The binder covered a patch of β-strands and adjoining loops on a fimbrial-type adhesion domain-containing protein from Burkholderia cepacia. The binder was a nanobody (VHH), and residues were numbered sequentially along each chain. Nothing was measured: the structures and all effects on binding came from computational prediction.

Target sequence: MLVSWLGTWTNEAQASSSTVNVYGDITASACNVVKSDQSKRVTLGSIPSKQFAGVGSTGLLVPFTLSLENCMASASGVSVTFNGSADLTNSNLLAVNTGGGAASGIGIELLDDTRTQIPINSASKVYSFTGDAGRVHLKFFARYMATQPTVTSGDANASMTFTLSYQ

Starting nanobody sequence: QVQLVESGGGLVQPGGRLRLSCAASGFTFSIKLWQWYRQSPGTERELVAAILSDGSFTDYGDSVKGRFTISRDNAKTTVYLEMNSLKPEDTATYYCSALAGGRWYWGRGTQVTVSS

Backbone model:
């Protein structure tokens, strides 16, 4: 069997930037988005390019939440659409920014709390409101995904907005 | 020197329990995310559990949900994995990982073997 990931990961310093900026965009409100989540930075971490073993291989899952408060009693659930530029090779992925110093052959996969992919610009499943605690935490994951057989190193940043659709 | 050191692995019978610890030292940035991964020879690395240091998020792999509990002690800069109802399928090398300062850090792993 091949050598474990331990030998390839070595805690080496990398200069590359690896952040997704997430901004809120609310079309109809049954809840308030918690202020800290109206503009959020999700750090995916620097991952050595050679860890991507071909198209569809992924980096590490990074969880993030969007927290809602003061929800109306009549609201039963919510879906989220993450809006942004789709990767040209895999349109389900959020495209990373281009330009000098940018990584290539990589996009950003978004996933719901069951680790099912949420395509960029498409609605998630409906998250049901549970209990009466006054806050609802919508759980998501993000990770890099290779779109080309070879990923080149560089900055891998992106921006997206989110839109909530209440039930 | 930044280090993550796992401990608490060992040999245990099916149905048994173990508690893994992973202590961090040398970090100049606060750790924002802890994860436990496991890997058996010939397989891909599997996410076991994740916890955000601020307590806002925990999650578990489907195969361990309900049996394992992740927790952290921010004052000791340590993450734990409480493993109950262990099965032979849980046999693997367990690695902790941490995200700090925009970088991922990994421990060297601790072996867990579940057999009769």
């Amino acid at each position: 069997m091949l050598v474990s990931w331990l030998g390839t990961w070595t805690n080496e310093a990398q200069a590359s930037s690896s952040t997704v900026n997430v901004y809120g965009d609310i079309t109809a409100s049954a809840c308030n988005v918690v202020k800290s989540d109206q503009s959020k930075r999700v750090t995916l971490g620097s991952i050595p390019s050679k860890q991507f073993a071909g198209v569809g291989s992924t980096g590490l899952l990074v969880p993030f939440t969007l927290s809602l408060e003061n929800c109306m009693a009549s609201a039963s659930g919510v879906s989220v659409t993450f809006n942004g530029s789709a990767d040209l090779t895999n349109s389900n992925l959020l495209a990373v920014n281009t330009g000098g110093g940018a990584a290539s052959g990589i996009g950003i996969e978004l996933l719901d709390d069951t680790r099912t992919q949420i395509p960029i610009n498409s609605a998630s499943k409906v998250y049901s409101f549970t209990g009466d605690a006054g806050r609802v935490h919508l759980k998501f994951f993000a990770r890099y995904m290779a779109t080309q057989p070879t990923v080149t190193s560089g900055d891998a940043n992106a921006s997206m907005t989110f839109t909530l659709s209440y039930q | 020197q930044v280090q993550l050191v796992e401990s608490g692995g060992g040999l245990v019978q099916p149905g048994g329990r173990l508690r893994l610890s992973c202590a961090a030292s040398g970090f100049t940035f606060s750790i924002k995310l802890w994860q436990w991964y496991r890997q058996s020879p010939g397989t891909e690395r599997e996410l076991v559990a994740a916890i955000l240091s601020d307590g806002s998020f925990t999650d578990y792999g489907d195969s361990v949900k309900g049996r394992f509990t992740i927790s952290r002690d921010n004052a000791k800069t340590t993450v734990y994995l409480e493993m109950n109802s262990l099965k032979p399928e849980d046999t693997a090398t367990y690695y902790c990982s941490a995200l700090a300062g925009g970088r991922w850090y990994w421990g060297r792993g601790t072996q867990v073997t579940v057999s009769s």

At the start, the nanobody's Leu33, Leu52 and Phe57 gathered around target Pro63, while Tyr37, Trp104 and Trp106 covered target Leu60. Binder Gln35, Gly102 and Trp104 hydrogen-bonded to the target backbone, and binder Asp59 formed a salt bridge with target Arg115. Each variant was built on the best design so far and compared with it.

Leu99Val, in CDR3, was predicted to be strongly deleterious. The leucine had only grazed target Thr43 and Gly45, yet with valine the nanobody could not be placed reliably. Such light contacts did not explain the loss, although a shorter, β-branched side chain may have supported the loop less well. Leu99 was kept.

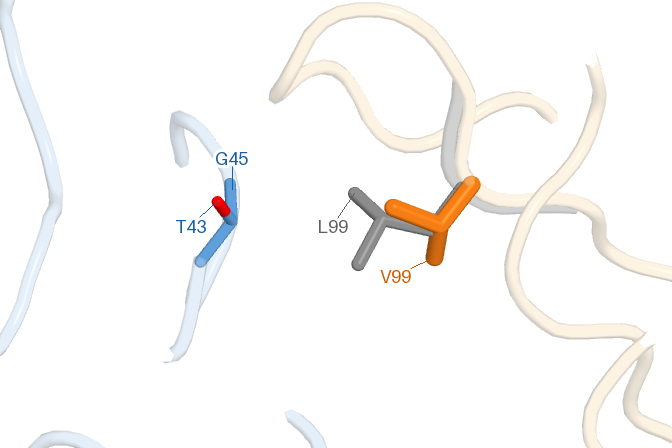
Leu99Val near target Thr43 and Gly45, with the variant laid onto the earlier pose, the old side chain in gray, the new one in orange and target residues in blue. These views use one predicted model apiece and draw its polar contacts as dashes; the text counts only contacts that most of the models share.

With Gln35Met in CDR1, predicted affinity was much lower. The glutamine had hydrogen-bonded to the backbone of target Leu61, and the variant had no dependable binding mode. Methionine is similar in length but lacks the amide, which suggested that this site needed a polar partner. The mutation was discarded.

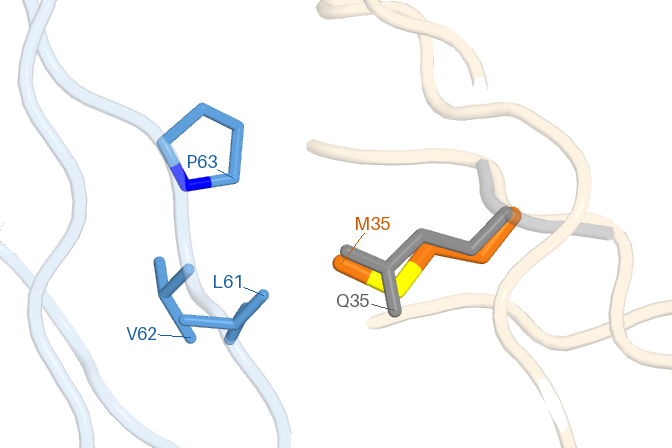
Gln35Met with target Leu61, Val62 and Pro63.

Leu52Met, in CDR2, was predicted to be neutral. Leucine had rested against the ring of target Pro63, whereas methionine only brushed it. A flexible hydrophobic substitute thus seemed tolerable in this background, but it offered no advantage and was not adopted.

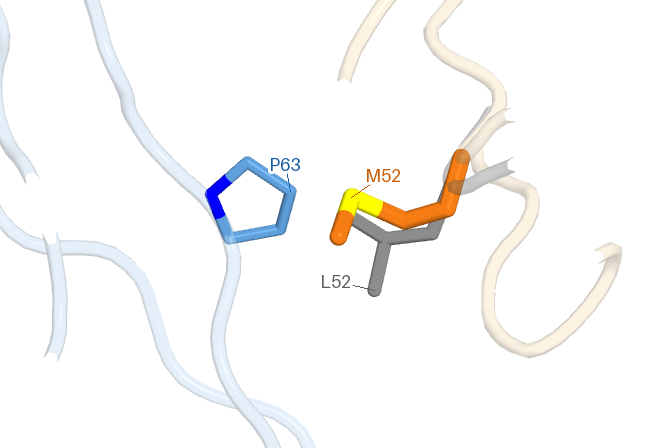
Leu52Met beside target Pro63.

Phe57Leu, also in CDR2, left predicted affinity about the same. Phenylalanine had lain across target Pro63, Thr65, Lys139 and Phe141. Leucine lost Phe141 but reached Phe64, and binder Asp59 gained a salt bridge with target Lys139. These changes may have offset one another, and Phe57 remained.

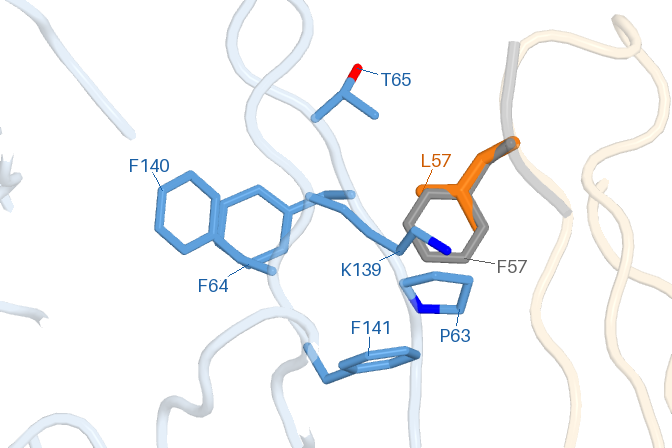
Phe57Leu with target Pro63 to Thr65 and Lys139 to Phe141.

The Leu52Ser variant was predicted to bind far more weakly. Where leucine had covered target Pro63, serine left the complex without a reliable arrangement. A small polar side chain probably could not supply the nonpolar contact that leucine and, more loosely, methionine had provided. Leu52 stayed.

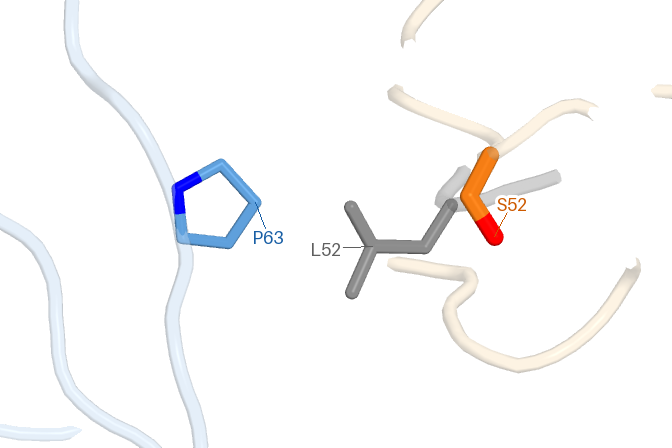
Leu52Ser beside target Pro63.

Ser56Thr, in CDR2, was predicted to be beneficial. Serine had made only glancing contact with target Thr65, while threonine settled against target His137. The added methyl group plausibly supplied packing surface without sacrificing the hydroxyl. This variant became the best design so far.

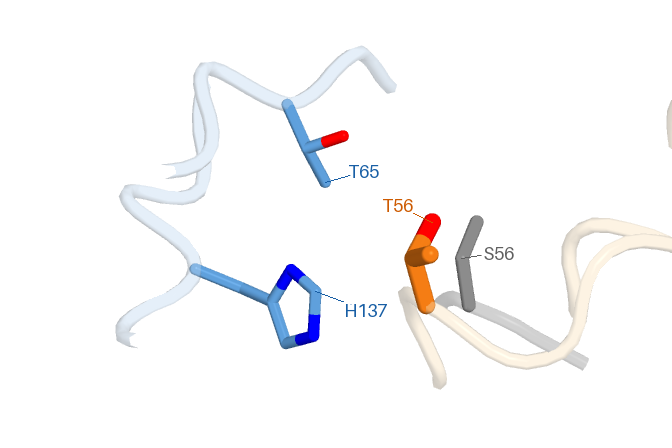
Ser56Thr with target Thr65 and His137.

On introducing Phe57Trp, the modelled interface deteriorated sharply. Phenylalanine had fitted among target Pro63, Thr65, Lys139, Phe140 and Phe141, but no trustworthy placement emerged with tryptophan. Since the smaller leucine had been tolerated, the indole was probably too bulky. It was not carried forward.

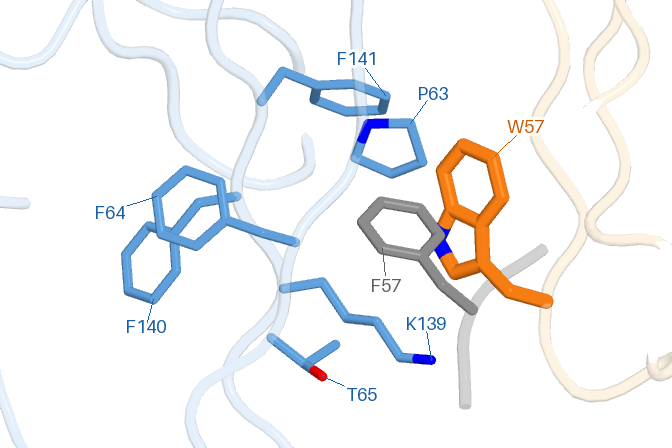
Phe57Trp with target Pro63 to Thr65 and Lys139 to Phe141.

The Lys32Tyr variant, altered in CDR1, was predicted to bind much more tightly. Lysine had made no consistent contact with the target, whereas tyrosine hydrogen-bonded to the backbone of Pro63. Its rigid ring likely held a hydrogen-bond donor in a position that the flexible lysine had not maintained. Tyr32 joined Thr56 in the best design so far.

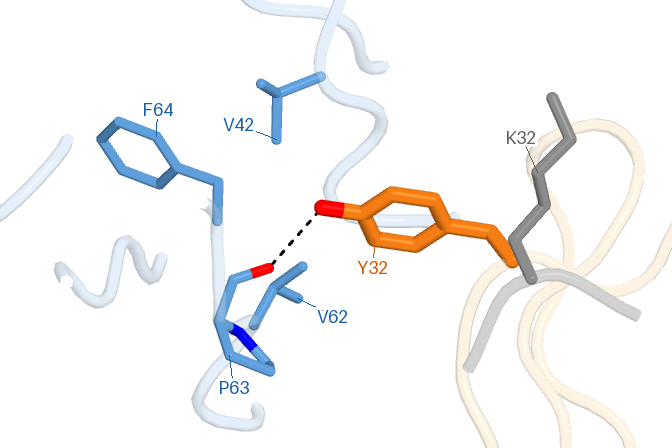
Lys32Tyr with target Val42, Val62, Pro63 and Phe64.

Tyr32Asp gave a much lower predicted affinity. The bond to the backbone of target Pro63 disappeared, and aspartate merely skimmed target Thr43. A proline backbone can only accept hydrogen bonds, so a short carboxylate with no hydrogen to donate was presumably a poor partner. Tyr32 was retained.

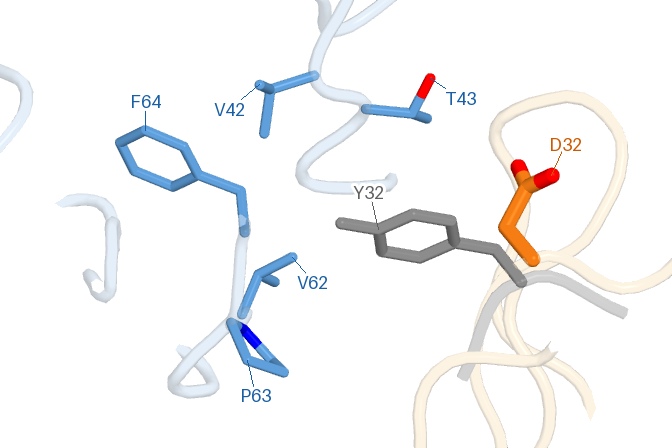
Tyr32Asp with target Val42, Thr43 and Val62 to Phe64.

Phe57Trp, tested now in the presence of Tyr32, was predicted to be strongly deleterious. Tryptophan kept the contacts with target Pro63, Thr65, Lys139 and Phe141 and added Phe64 and Phe140. The contacts alone therefore did not account for the result, though crowding would fit both tryptophan variants. Phe57 was left in place.

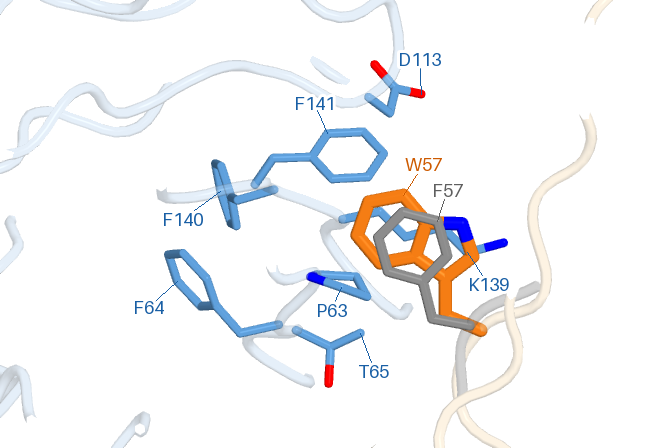
Phe57Trp with target Pro63 to Thr65, Asp113 and Lys139 to Phe141.

With Leu52Phe, the modelled interface deteriorated markedly. Phenylalanine still lay against target Pro63, but the nanobody shifted. Binder Thr58 gained a backbone hydrogen bond to target Lys139, while Tyr32 lost its bond to Pro63. Thr56 also lost the hydrogen bond and packing that it had by then established with target Thr65. The larger ring apparently displaced neighbouring contacts, and the variant was dropped.

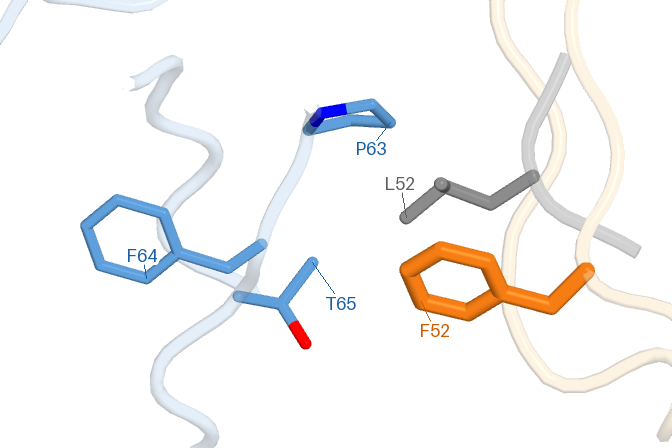
Leu52Phe with target Pro63, Phe64 and Thr65.

For Arg103Ser, in CDR3, the predicted effect was neutral. Arginine had made only marginal contact with target Asn11, Ala15, Gly45 and Ser46, and serine made none that persisted. The long, charged side chain seemed to contribute little, and the best design so far was unchanged.

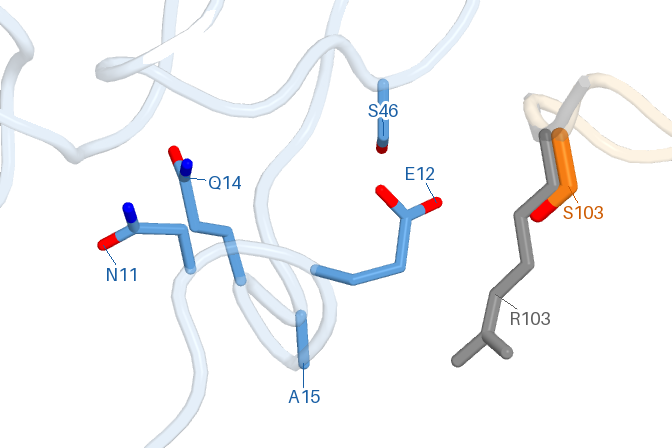
Arg103Ser with target Asn11, Glu12, Gln14, Ala15 and Ser46.

The CDR1 variant Leu33Phe was predicted to bind more weakly. Both side chains contacted target Val62 and Pro63, and binder Phe57 gained contact with target Phe140. However, binder Gln35 lost its hydrogen bond to the Leu61 backbone. The extra bulk may have disturbed this nearby polar anchor, and Leu33 was preserved.

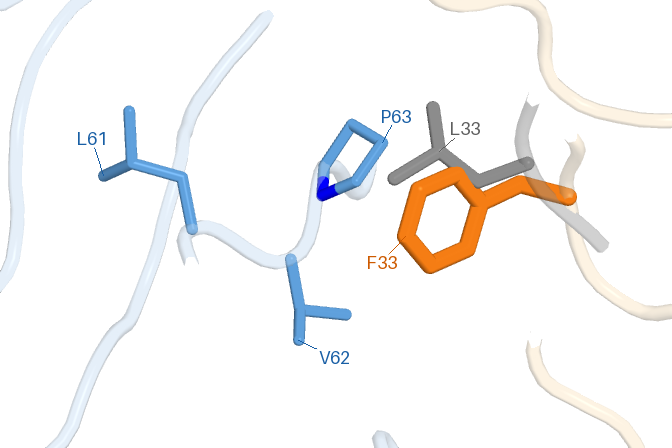
Leu33Phe with target Leu61, Val62 and Pro63.

With Asp59Phe in CDR2, the modelled interface improved. Aspartate had formed a salt bridge with target Arg115 and touched Phe141. Phenylalanine packed against both, and the binder's framework residue Leu47 gained contact with target Leu61. An aromatic ring can lie against both an arginine side chain and another ring, which may have outweighed the lost charge pair. Phe59 was carried forward with Tyr32 and Thr56.

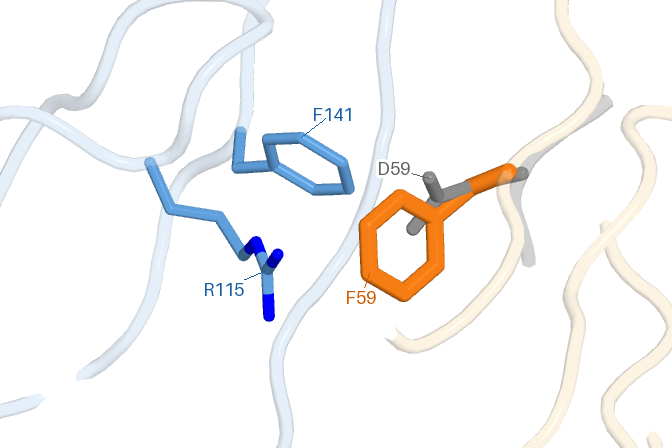
Asp59Phe with target Arg115 and Phe141.

Predicted affinity was lower for Thr56Glu. Threonine had hydrogen-bonded to target Thr65 and nestled against it and His137, whereas glutamate found no lasting partner. Binder Gly102 gained a backbone hydrogen bond to target Ser46, but the Tyr32 bond to Pro63 and the contact of binder Leu99 with target Val62 were lost. The site appeared to suit a compact hydroxyl-bearing residue better than a long acidic one, and Thr56 stayed.

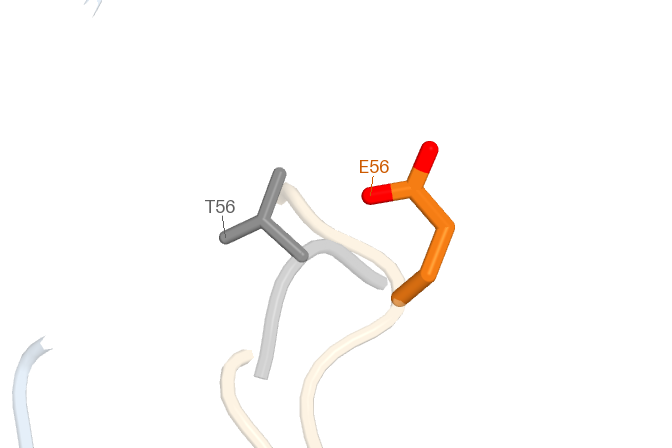
Thr56Glu, with the old binder laid onto the new pose and no target residue close enough to be drawn.

Leu52Met, introduced alongside Tyr32, Thr56 and Phe59, was predicted to be strongly deleterious. Methionine maintained contact with target Pro63, and binder Phe57 reached target Phe64. As with Leu52Phe, though, Tyr32 lost its bond to Pro63, and Thr56 lost its bond and packing with Thr65. The same mutation had been neutral in the starting design, which lacked these interactions, so leucine's shape probably mattered more once they had formed. Leu52 was kept.

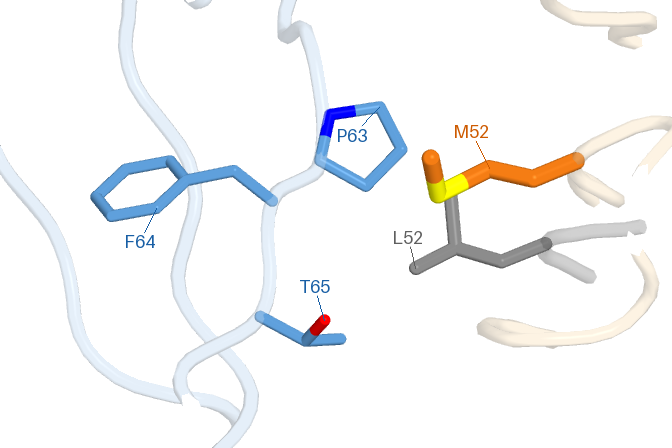
Leu52Met with target Pro63, Phe64 and Thr65.

The best design overall carried Lys32Tyr + Ser56Thr + Asp59Phe. It was predicted to bind much more tightly than the starting nanobody, and its interface was modelled with confidence. Target Arg115 also had a salt bridge in this complex, with the binder's framework residue Asp62.

Final nanobody sequence: QVQLVESGGGLVQPGGRLRLSCAASGFTFSIYLWQWYRQSPGTERELVAAILSDGTFTFYGDSVKGRFTISRDNAKTTVYLEMNSLKPEDTATYYCSALAGGRWYWGRGTQVTVSS

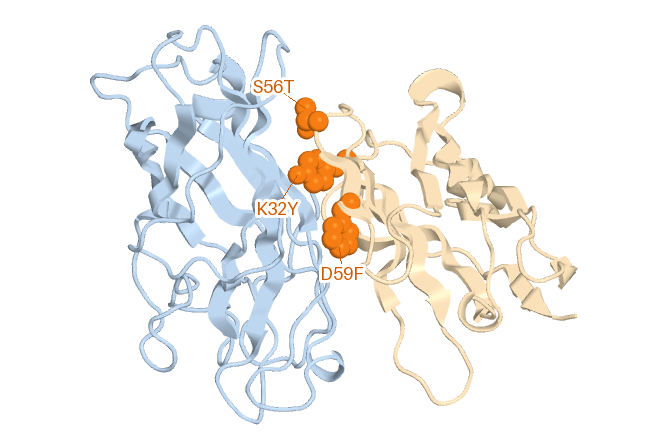
The whole final complex, with the target in pale blue, the binder in pale orange and the side chains that differ from the start as orange spheres.

Overall, the predictions favored a binder that combined close hydrophobic packing around target Val62 and Pro63 with hydrogen bonds to the neighbouring backbone. Tyr32 and Gln35 supplied those bonds, and leucines at binder positions 33, 52 and 99 were preferred for packing. Position 56 favored threonine against target Thr65 and His137. Position 57 accepted a medium-sized hydrophobic residue, either phenylalanine or leucine in the starting background, and position 59 favored an aromatic ring against target Arg115 and Phe141. Binder Tyr37, Trp104 and Trp106 around target Leu60, and Gly102 at target Ser46, also contributed contacts but were never varied. Position 103 tolerated serine.

The predictions argued against added bulk at binder positions 33, 52 and 57, acidic residues at 32 and 56, loss of the amide at 35, and shorter side chains at 52 and 99. Methionine at 52 was also disfavored once the surrounding contacts were in place. New contacts were not in themselves a sign of higher predicted affinity, particularly when they came at the expense of the hydrogen bonds to target Leu61, Pro63 or Thr65.